Mutating a nanobody against ribulose-phosphate 3-epimerase

The target was ribulose-phosphate 3-epimerase, an enzyme of the pentose phosphate pathway. The site combined an alanine-rich helical surface with neighbouring strands and several charged loops.

Target sequence: MYLIAPSILSADFARLGEEVTRVLASGADWIHFDVMDNHFVPNLTIGPAVAAALKPYLGRPQGGRALLDVHLMVQPVDALVEAFAAAGADLISFHPEASLHVDRTLQLIRTAGCKTGLAFNPATPLEVLEYVIDKVDLVLVMSVNPGFGGQSFLDAALLKLERARRLIDASGRDIRLEVDGGIKIGNIQRAAAAARPRPPPRARRTQGQPPRRAPRRPESRPLTVRTP

Starting binder, a 124-residue nanobody (VHH): EVQLLESGGGEVQPGGSLRLSCAASGFTFSDYKMSWYRQAPGKQREWVSTIIGVGATNYAESVKGRFTISRDNAKNTLYLQMSSLRAEDTAVYYCATEIEKDSWGYYDDEGIYWGQGTLVTVKP

In silico complex, binder last:
């Protein structure tokens, strides 16, 4: 099982509030907010004013509100972090290639009151996680190159999802894994299987941290899927 | 235990000013975004303004230029300076913060902590 994060990128921007209300009524879990600057990627989308305007529409029919999942495809990154945090972002992810100081950008997001994410293009290796994983709350694996619509899912992304899952499990932290690009009914189960959590470490639980309370369905939502 | 306690509401003439305060306890105040919401009689609760721990702010369009959100992290206190008040600003004003629970699925009402509210009445 997986969480669903529809992107506003394909919405009718003139009716964006209605579009968000509709997808949440259909059972979406998060709202994915693709921010492009026509510099880091060859497309321009939306800014913090749109995120702030959407706050009234994030309510869910079953109560509560959807998580606002902001994906920064911009360079530079840091100035937009604070602006999106104040506009209502719950999660801010950015590409390591877009920041000269990835560790500092991660800390800035956390200090701004948001969950932290790192986004990895299809060819970008995961090794930057080695020294910052204790500051990362989410890993976003791109199965297509950002900013180019209509691309097919890359099977190499399945290998990267498996590697990211192993790194996350070895860290012992509650880190989310998200996949973006070309996800359809025909490949979503393969992506979910590649991202399946490992068994808990064999080390005995000792002092400090109690076992995380299992979800009602323990495997039900280990992966978040950004949908068009 | 997270506690938020608003004060400073009251009656005011149109064009007048009020300053609301919210005393916070039970969490590391400086690590969290703080918000003001309001609810007029018979209306849905609406977002007014947000301030993050390092001071960046955002406002609903209806209050921009008239309201100023601020915080004092040393005193664990959130403020809302309201000026040029209008009849449509009459509402119960709530201090709020969203403290993460162990959930990535959604932010439910149990993940949002609210104060009891303070009433602001702008006389006609």
């Amino acid at each position: 099982m997986y969480l669903i994060a529809p992107s506003i990128l394909s919405a009718d921007f003139a009716r964006l509030g209605e579009e968000v209300t509709r997808v949440l009524a259909s059972g979406a879990d998060w709202i994915h907010f693709d921010v492009m600057d026509n510099h880091f990627v060859p497309n321009l989308t939306i800014g913090p004013a749109v995120a702030a305007a959407l706050k009234p529409y994030l309510g869910r029919p079953q109560g509560g509100r959807a998580l606002l999942d902001v994906h920064l495809m911009v360079q530079p990154v840091d100035a937009l972090v604070e602006a999106f945090a104040a506009a209502g972002a719950d999660l801010i992810s950015f590409h390591p290639e877009a920041s000269l100081h990835v560790d500092r950008t991660l800390q800035l997001i956390r200090t701004a009151g948001c969950k932290t994410g790192l986004a990895f293009n299809p060819a970008t290796p995961l090794e930057v996680l080695e020294y910052v994983i204790d500051k990362v709350d989410l890993v976003l694996v791109m199965s297509v190159n950002p900013g180019f619509g209509g691309q097919s899912f890359l099977d190499a992304a399945l290998l990267k999802l498996e590697r990211a899952r192993r790194l996350i499990d070895a860290s012992g932290r509650d880190i989310r894994l998200e996949v973006d690009g070309g996800i359809k009914i025909g490949n979503i189960q393969r992506a979910a299987a590649a991202a399946r959590p490992r068994p808990p470490p064999r080390a005995r639980r000792t002092q400090g941290q109690p076992p995380r309370r299992a979800p009602r369905r323990p495997e039900s939502r280990p992966l978040t899927v950004r949908t068009p | 235990e997270v506690q938020l306690l608003e004060s400073g509401g009251g009656e005011v003439q149109p064009g007048g000013s009020l300053r609301l305060s919210c005393a916070a306890s039970g969490f590391t105040f400086s690590d969290y975004k703080m918000s003001w919401y309001r609810q007029a009689p018979g209306k849905q609760r609406e977002w007014v303004s947000t301030i993050i721990g390092v001071g960046a702010t955002n406002y609903a369009e209806s209050v921009k230029g008239r309201f100023t959100i601020s915080r004092d992290n040393a005193k664990n206190t959130l403020y809302l300076q309201m000026s040029s008040l209008r009849a449509e600003d009459t509402a119960v004003y709530y201090c709020a913060t969203e403290i993460e629970k162990d959930s990535w699925g959604y932010y439910d009402d149990e993940g949002i902590y609210w104060g009891q509210g303070t009433l602001v009445t702008v006389k006609p």

Numbering runs sequentially along each chain, without an antibody scheme. All structures and binding effects here were predicted by computation, and none was measured.

In the starting model, the binder's CDR2 lay against the helix carrying target Glu82, Ala85 and Ala86, with binder Lys33 from CDR1 alongside. Framework Trp47 rested on target Ala52 and Lys55, while CDR3 reached target Trp30, Arg65 and Lys115. Each candidate was made from, and compared with, the best design up to that point, called the parent sequence.

1. Versus the parent sequence, N58V/W104M was probably a far weaker binder. Binder Asn58 had touched target Ala86 and Ala87. Binder Trp104 had sat among target Trp30, Leu67, Leu91, Lys115, Asp137, Leu138 and Arg176, its backbone hydrogen-bonded to Trp30. The candidate could not be placed reliably on the target. Methionine may have been a poor substitute for the broad indole ring, but the two mutations were not tested separately.

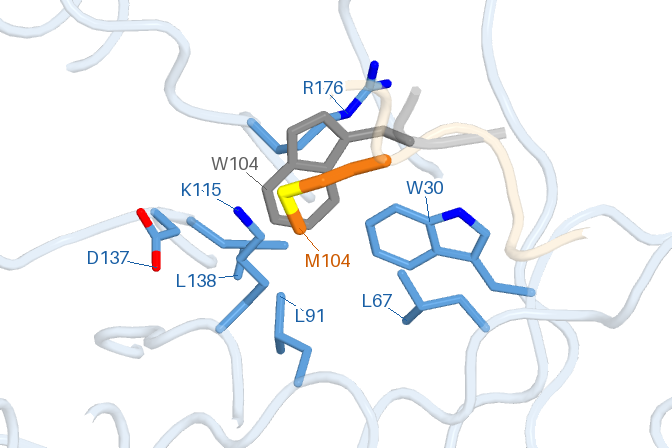
W104M, with the old side chain in gray, the new one in orange, and target residues including Trp30, Leu67 and Leu138 in blue. The close-ups each come from a single predicted structure, whose polar contacts are dashed; some don't hold up in repeat predictions, and the text doesn't count them.

2. The change was I52Y, and the predicted hold on the target became looser. In CDR2, Ile52 had nestled against target Glu82, Ala85, Ala86 and Ala112. No dependable pose emerged with tyrosine, whose larger ring and polar hydroxyl plausibly fitted this patch of small side chains less well.

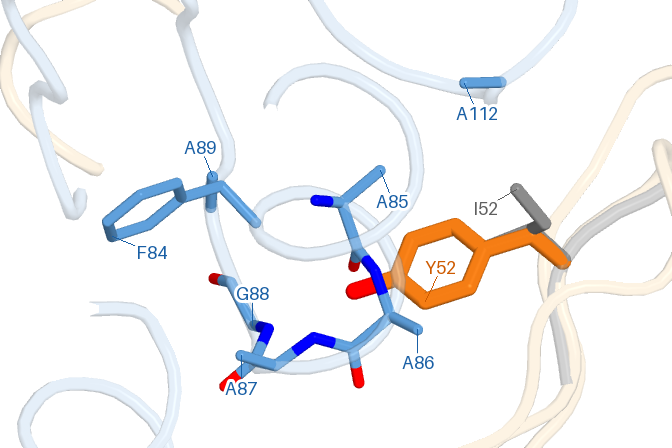
I52Y laid onto the earlier design's pose, near target Ala85, Ala86 and Ala112.

3. Following W104S/G105K, predicted affinity decreased relative to the parent sequence. In CDR3, serine removed the extensively packed ring of Trp104, while lysine replaced a glycine that had only grazed target residues such as Trp30, Arg60 and Arg221. The binding geometry became uncertain. Lost packing, or added positive charge near those arginines, could have been responsible.

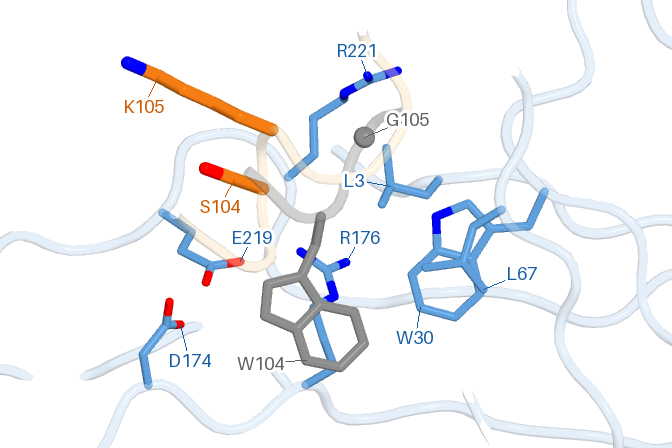
W104S/G105K, with target residues including Trp30, Leu67, Arg176 and Arg221.

4. Compared with the parent sequence, D108N was probably the weaker binder. Asp108 in CDR3 had merely brushed target Gly64, and the candidate gave no trustworthy pose. The mutation removed a negative charge with little change in shape, but that faint contact did not explain the loss.

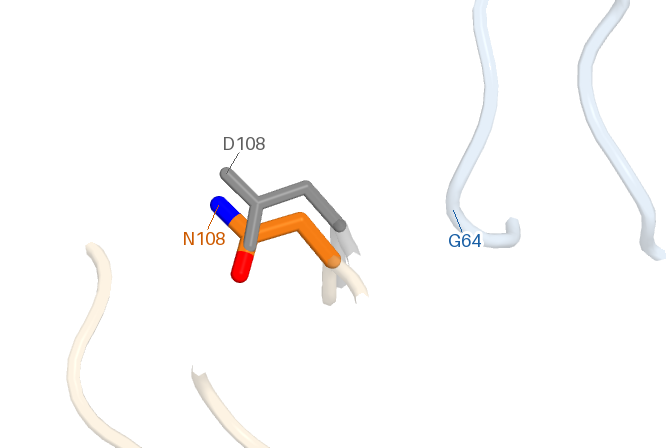
D108N beside target Gly64.

5. With G105D/Y107A, the modelled hold became tighter, and this candidate became the parent sequence. Binder Tyr107 had leaned on target Arg65, Leu67 and Asp90, with a backbone-to-backbone hydrogen bond to Arg65. Ala107 bonded to the backbone of target Gly64 instead, and binder Asp105 only skimmed target Arg60. Elsewhere in CDR3, Lys101, Ser103 and Tyr106 gained hydrogen bonds to target Arg110, Lys115 and Arg65 respectively. Binder Trp104 lost its bond to target Trp30, and Tyr106 left target Arg60. The benefit may have come from the loop resettling, though neither mutation could be credited alone.

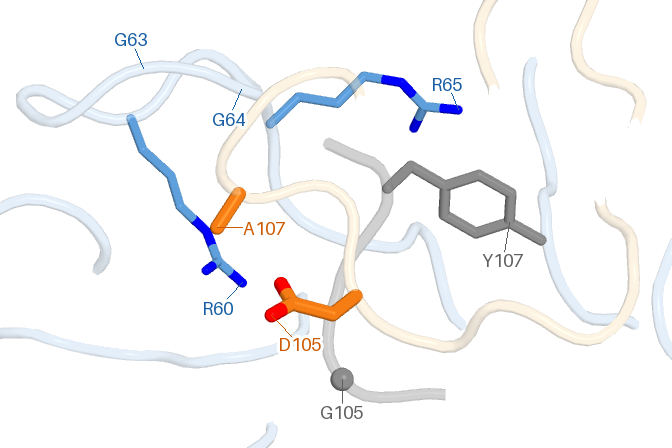
G105D/Y107A with the old binder laid onto the new pose, near target Arg60, Gly63, Gly64 and Arg65.

6. Computed affinity fell sharply after S103W, taking the new parent sequence as reference. The backbone of Ser103 in CDR3 had hydrogen-bonded to target Lys115. With tryptophan there was no convincing placement, perhaps because the loop could not hold that conformation around so bulky a side chain.

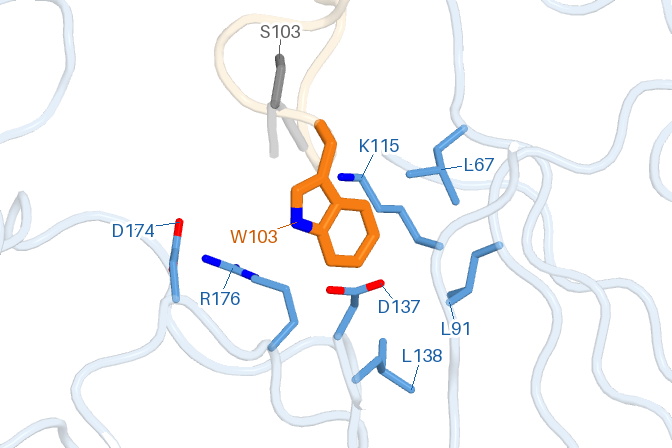
S103W among target residues including Lys115, Asp137 and Arg176.

7. Against the parent sequence, I52Y/A56Y was expected to bind far more weakly. Both CDR2 residues had touched target Glu82, and Ile52 had also covered the nearby alanines. The model settled on no clear pose. Two aromatic rings probably crowded the helix, consistent with the earlier result for I52Y alone.

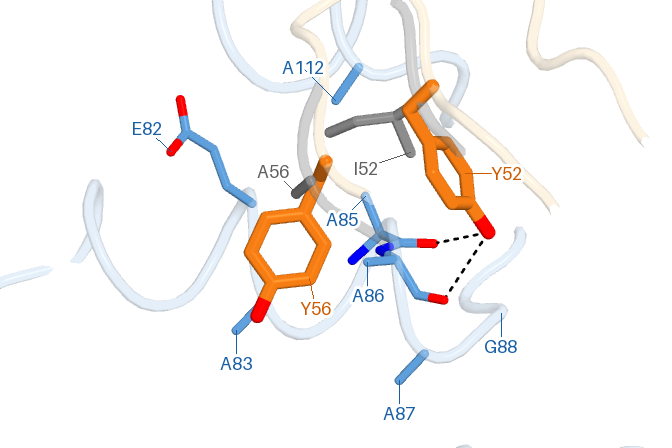
I52Y/A56Y beside target Glu82, Ala85, Ala86 and Ala112.

8. The mutations were K33Y/W104E, and the predicted grip was much looser. Binder Lys33 had hydrogen-bonded to the backbone of target Ala85 and Ala89, an arrangement tyrosine would struggle to copy. Glutamate replaced the binder's Trp104 ring with a negative charge where it had met target Trp30, Leu138 and Asp137. Either change could explain why no reliable complex emerged.

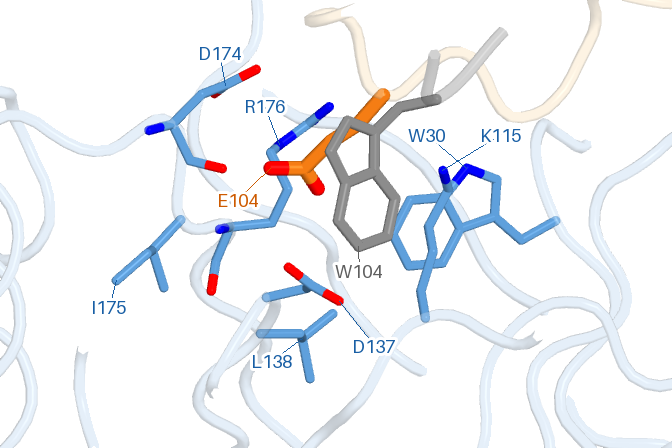
W104E laid onto the earlier design's pose, near target Trp30, Asp137, Leu138 and Arg176.

9. Predicted affinity was roughly maintained following E98D, and the parent sequence was kept. Glu98 in CDR3 had formed a salt bridge with target Arg65 while lying near the like-charged target Asp90. The shorter aspartate made no persistent contact, so losing an attraction and a repulsion together may have evened out.

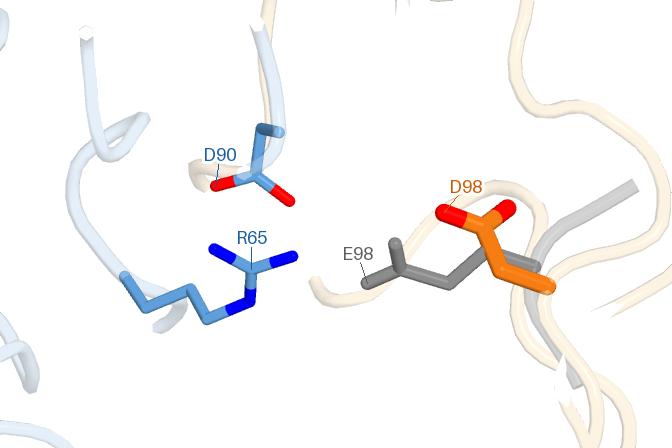
E98D with target Arg65 and Asp90.

10. Versus the parent sequence, I52S was probably a much weaker binder. Binder Ile52 had provided a nonpolar partner for target Ala85, Ala86 and Ala112, and the serine candidate could not be positioned with confidence. A small, polar side chain presumably left that patch poorly covered.

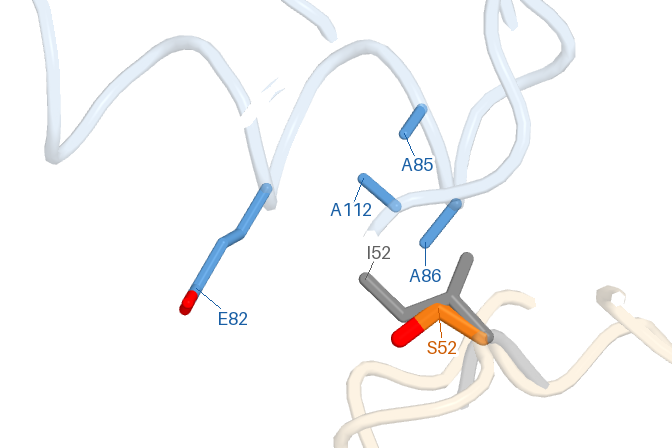
I52S laid onto the earlier design's pose, with target Glu82, Ala85, Ala86 and Ala112.

11. The change was I52M, and the computed hold loosened greatly. Methionine kept this CDR2 position hydrophobic, yet no credible pose replaced isoleucine's fit against target Glu82 and the alanines. This suggested that a compact, branched shape mattered as well as hydrophobicity.

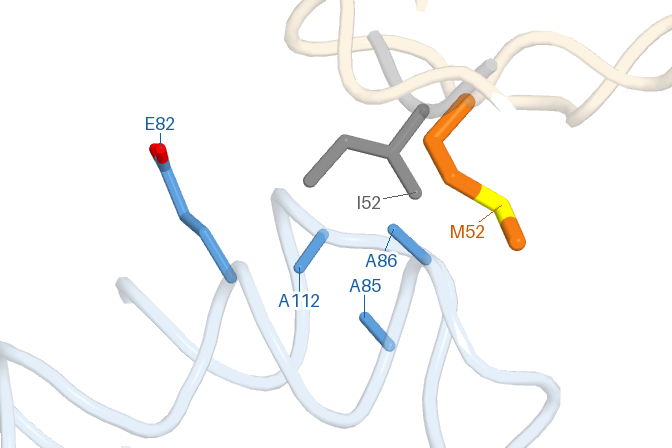
I52M facing target Glu82, Ala85, Ala86 and Ala112.

12. After K33V/I52R, expected affinity dropped far below that of the parent sequence. Valine could not donate the side-chain hydrogen bonds that binder Lys33 had made to target Ala85 and Ala89. Arginine put a long, charged side chain where binder Ile52 had met the alanines. The pose was unresolved, and both mutations may have contributed.

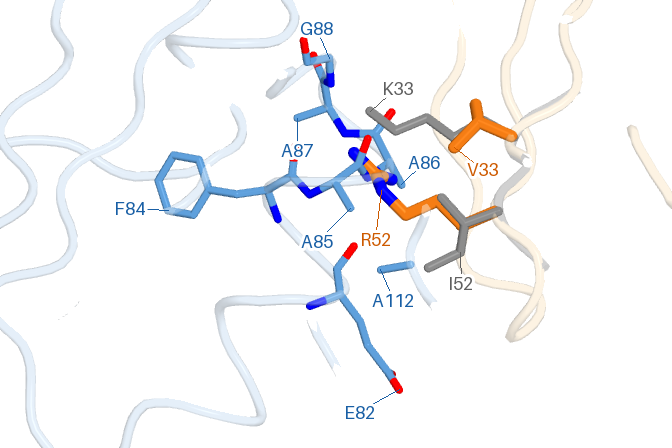
K33V/I52R laid onto the earlier design's pose, near target Glu82, Ala85, Ala86 and Ala112.

13. Relative to the parent sequence, N58Y/K101L was predicted to be a far weaker binder. Binder Asn58 had rested on target Ala86 and Ala87, while binder Lys101 had contacted target Gly113 and hydrogen-bonded to target Arg110 and Lys115. No firm pose was found. Tyrosine may have been too large, and leucine could not supply the side-chain bond to the Arg110 backbone.

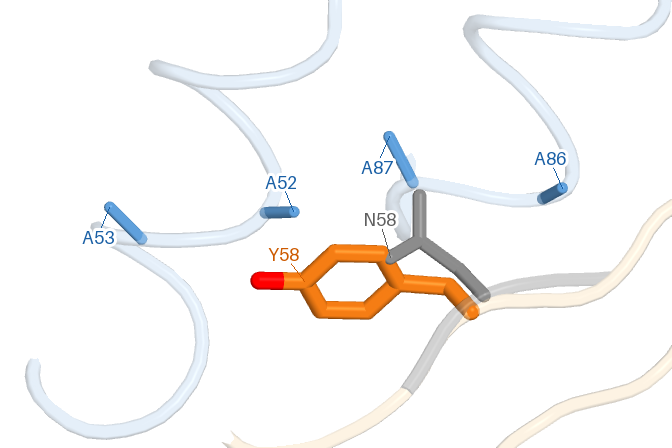
N58Y near target Ala52, Ala53, Ala86 and Ala87.

14. With E100R, the predicted hold became much tighter, and the mutation joined the parent sequence. Glu100 in CDR3 had scarcely reached target Lys115. Arginine formed a salt bridge with target Asp90 and hydrogen-bonded to the backbone of target Arg65, while its own backbone bonded to Lys115. These gains apparently outweighed the nearby positive charge of Arg65. Binder Trp104 also gained packing and a hydrogen bond at target Asp174 while leaving Leu91. Binder Lys101 picked up target Cys114, and binder Tyr106 lost its contacts with Arg65.

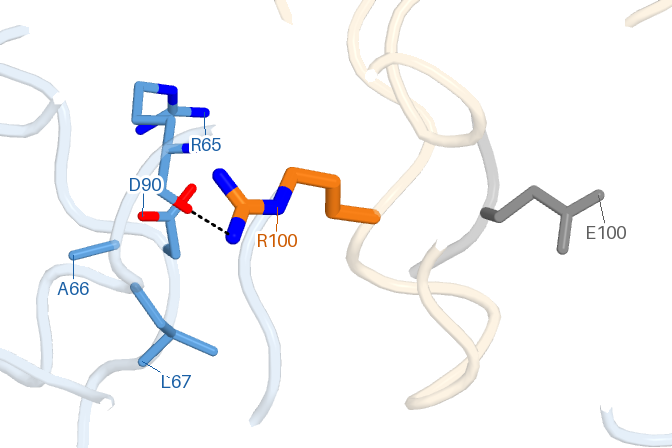
E100R with the old binder laid onto the new pose, beside target Arg65, Ala66, Leu67 and Asp90.

15. Modelled affinity increased over the parent sequence following V54T, which was carried forward. Val54 in CDR2 had simply rested against target Glu82, whereas threonine hydrogen-bonded to it. The hydroxyl likely gave the carboxylate a polar partner with almost no change in size. An unfavourable approach between binder Asp105 and target Asp174 also disappeared.

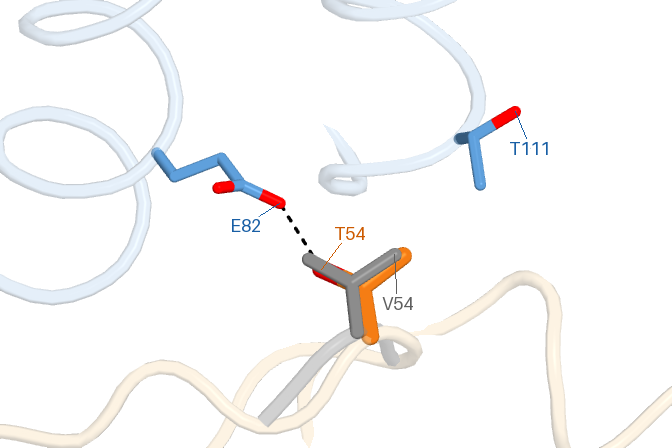
V54T with target Glu82 and Thr111.

16. Versus the parent sequence, N58W/D109E was probably a far weaker binder. In CDR2, Trp58 kept asparagine's contacts with target Ala86 and Ala87 and added Pro48, Ala49 and Ala52. In CDR3, however, Glu109 lost aspartate's salt bridge to target Arg213 and only grazed Gly64. Binder Asp108 lost its salt bridge to target Arg60, and binder Trp104 lost a hydrogen bond to target Asp137 and packing against Asp174. The added packing apparently could not repay these losses, though neither mutation was isolated.

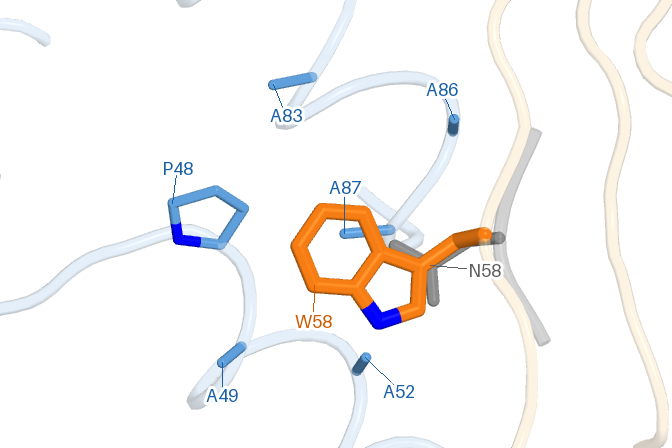
N58W among target Pro48, Ala49, Ala52, Ala86 and Ala87.

The best design overall was candidate 15, carrying V54T/E100R/G105D/Y107A. It was predicted to bind far better than the starting nanobody, with a confidently modelled interface.

Final sequence: EVQLLESGGGEVQPGGSLRLSCAASGFTFSDYKMSWYRQAPGKQREWVSTIIGTGATNYAESVKGRFTISRDNAKNTLYLQMSSLRAEDTAVYYCATEIRKDSWDYADDEGIYWGQGTLVTVKP

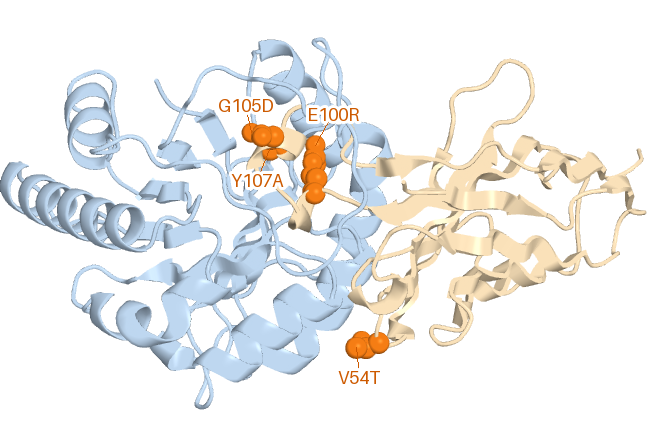
The whole final complex, with the target in pale blue, the binder in pale orange and side chains that differ from the start as orange spheres.

On the target's helical surface, the predictions favoured compact side chains: isoleucine at binder position 52 against the alanines, and threonine at 54 to hydrogen-bond with target Glu82. Binder Trp47, Thr50, Ala56 and Asn58 supplied the surrounding packing, and Lys33 donated hydrogen bonds to the target backbone.

In CDR3, they favoured arginine at 100 facing target Asp90, a small residue at 103, and the Asp105/Ala107 pair. Binder Trp104 laid a large aromatic ring against target Trp30, Leu138 and Arg176, while binder Asp108 and Asp109 paired with target Arg60 and Arg213. Binder position 98 accepted either acidic residue when tested.

The predictions argued against replacing binder Ile52, adding bulk at 103 or neutralising Asp108. They also favoured keeping binder Lys33, Asn58, Lys101, Trp104 and Asp109, although that evidence came only from paired mutations.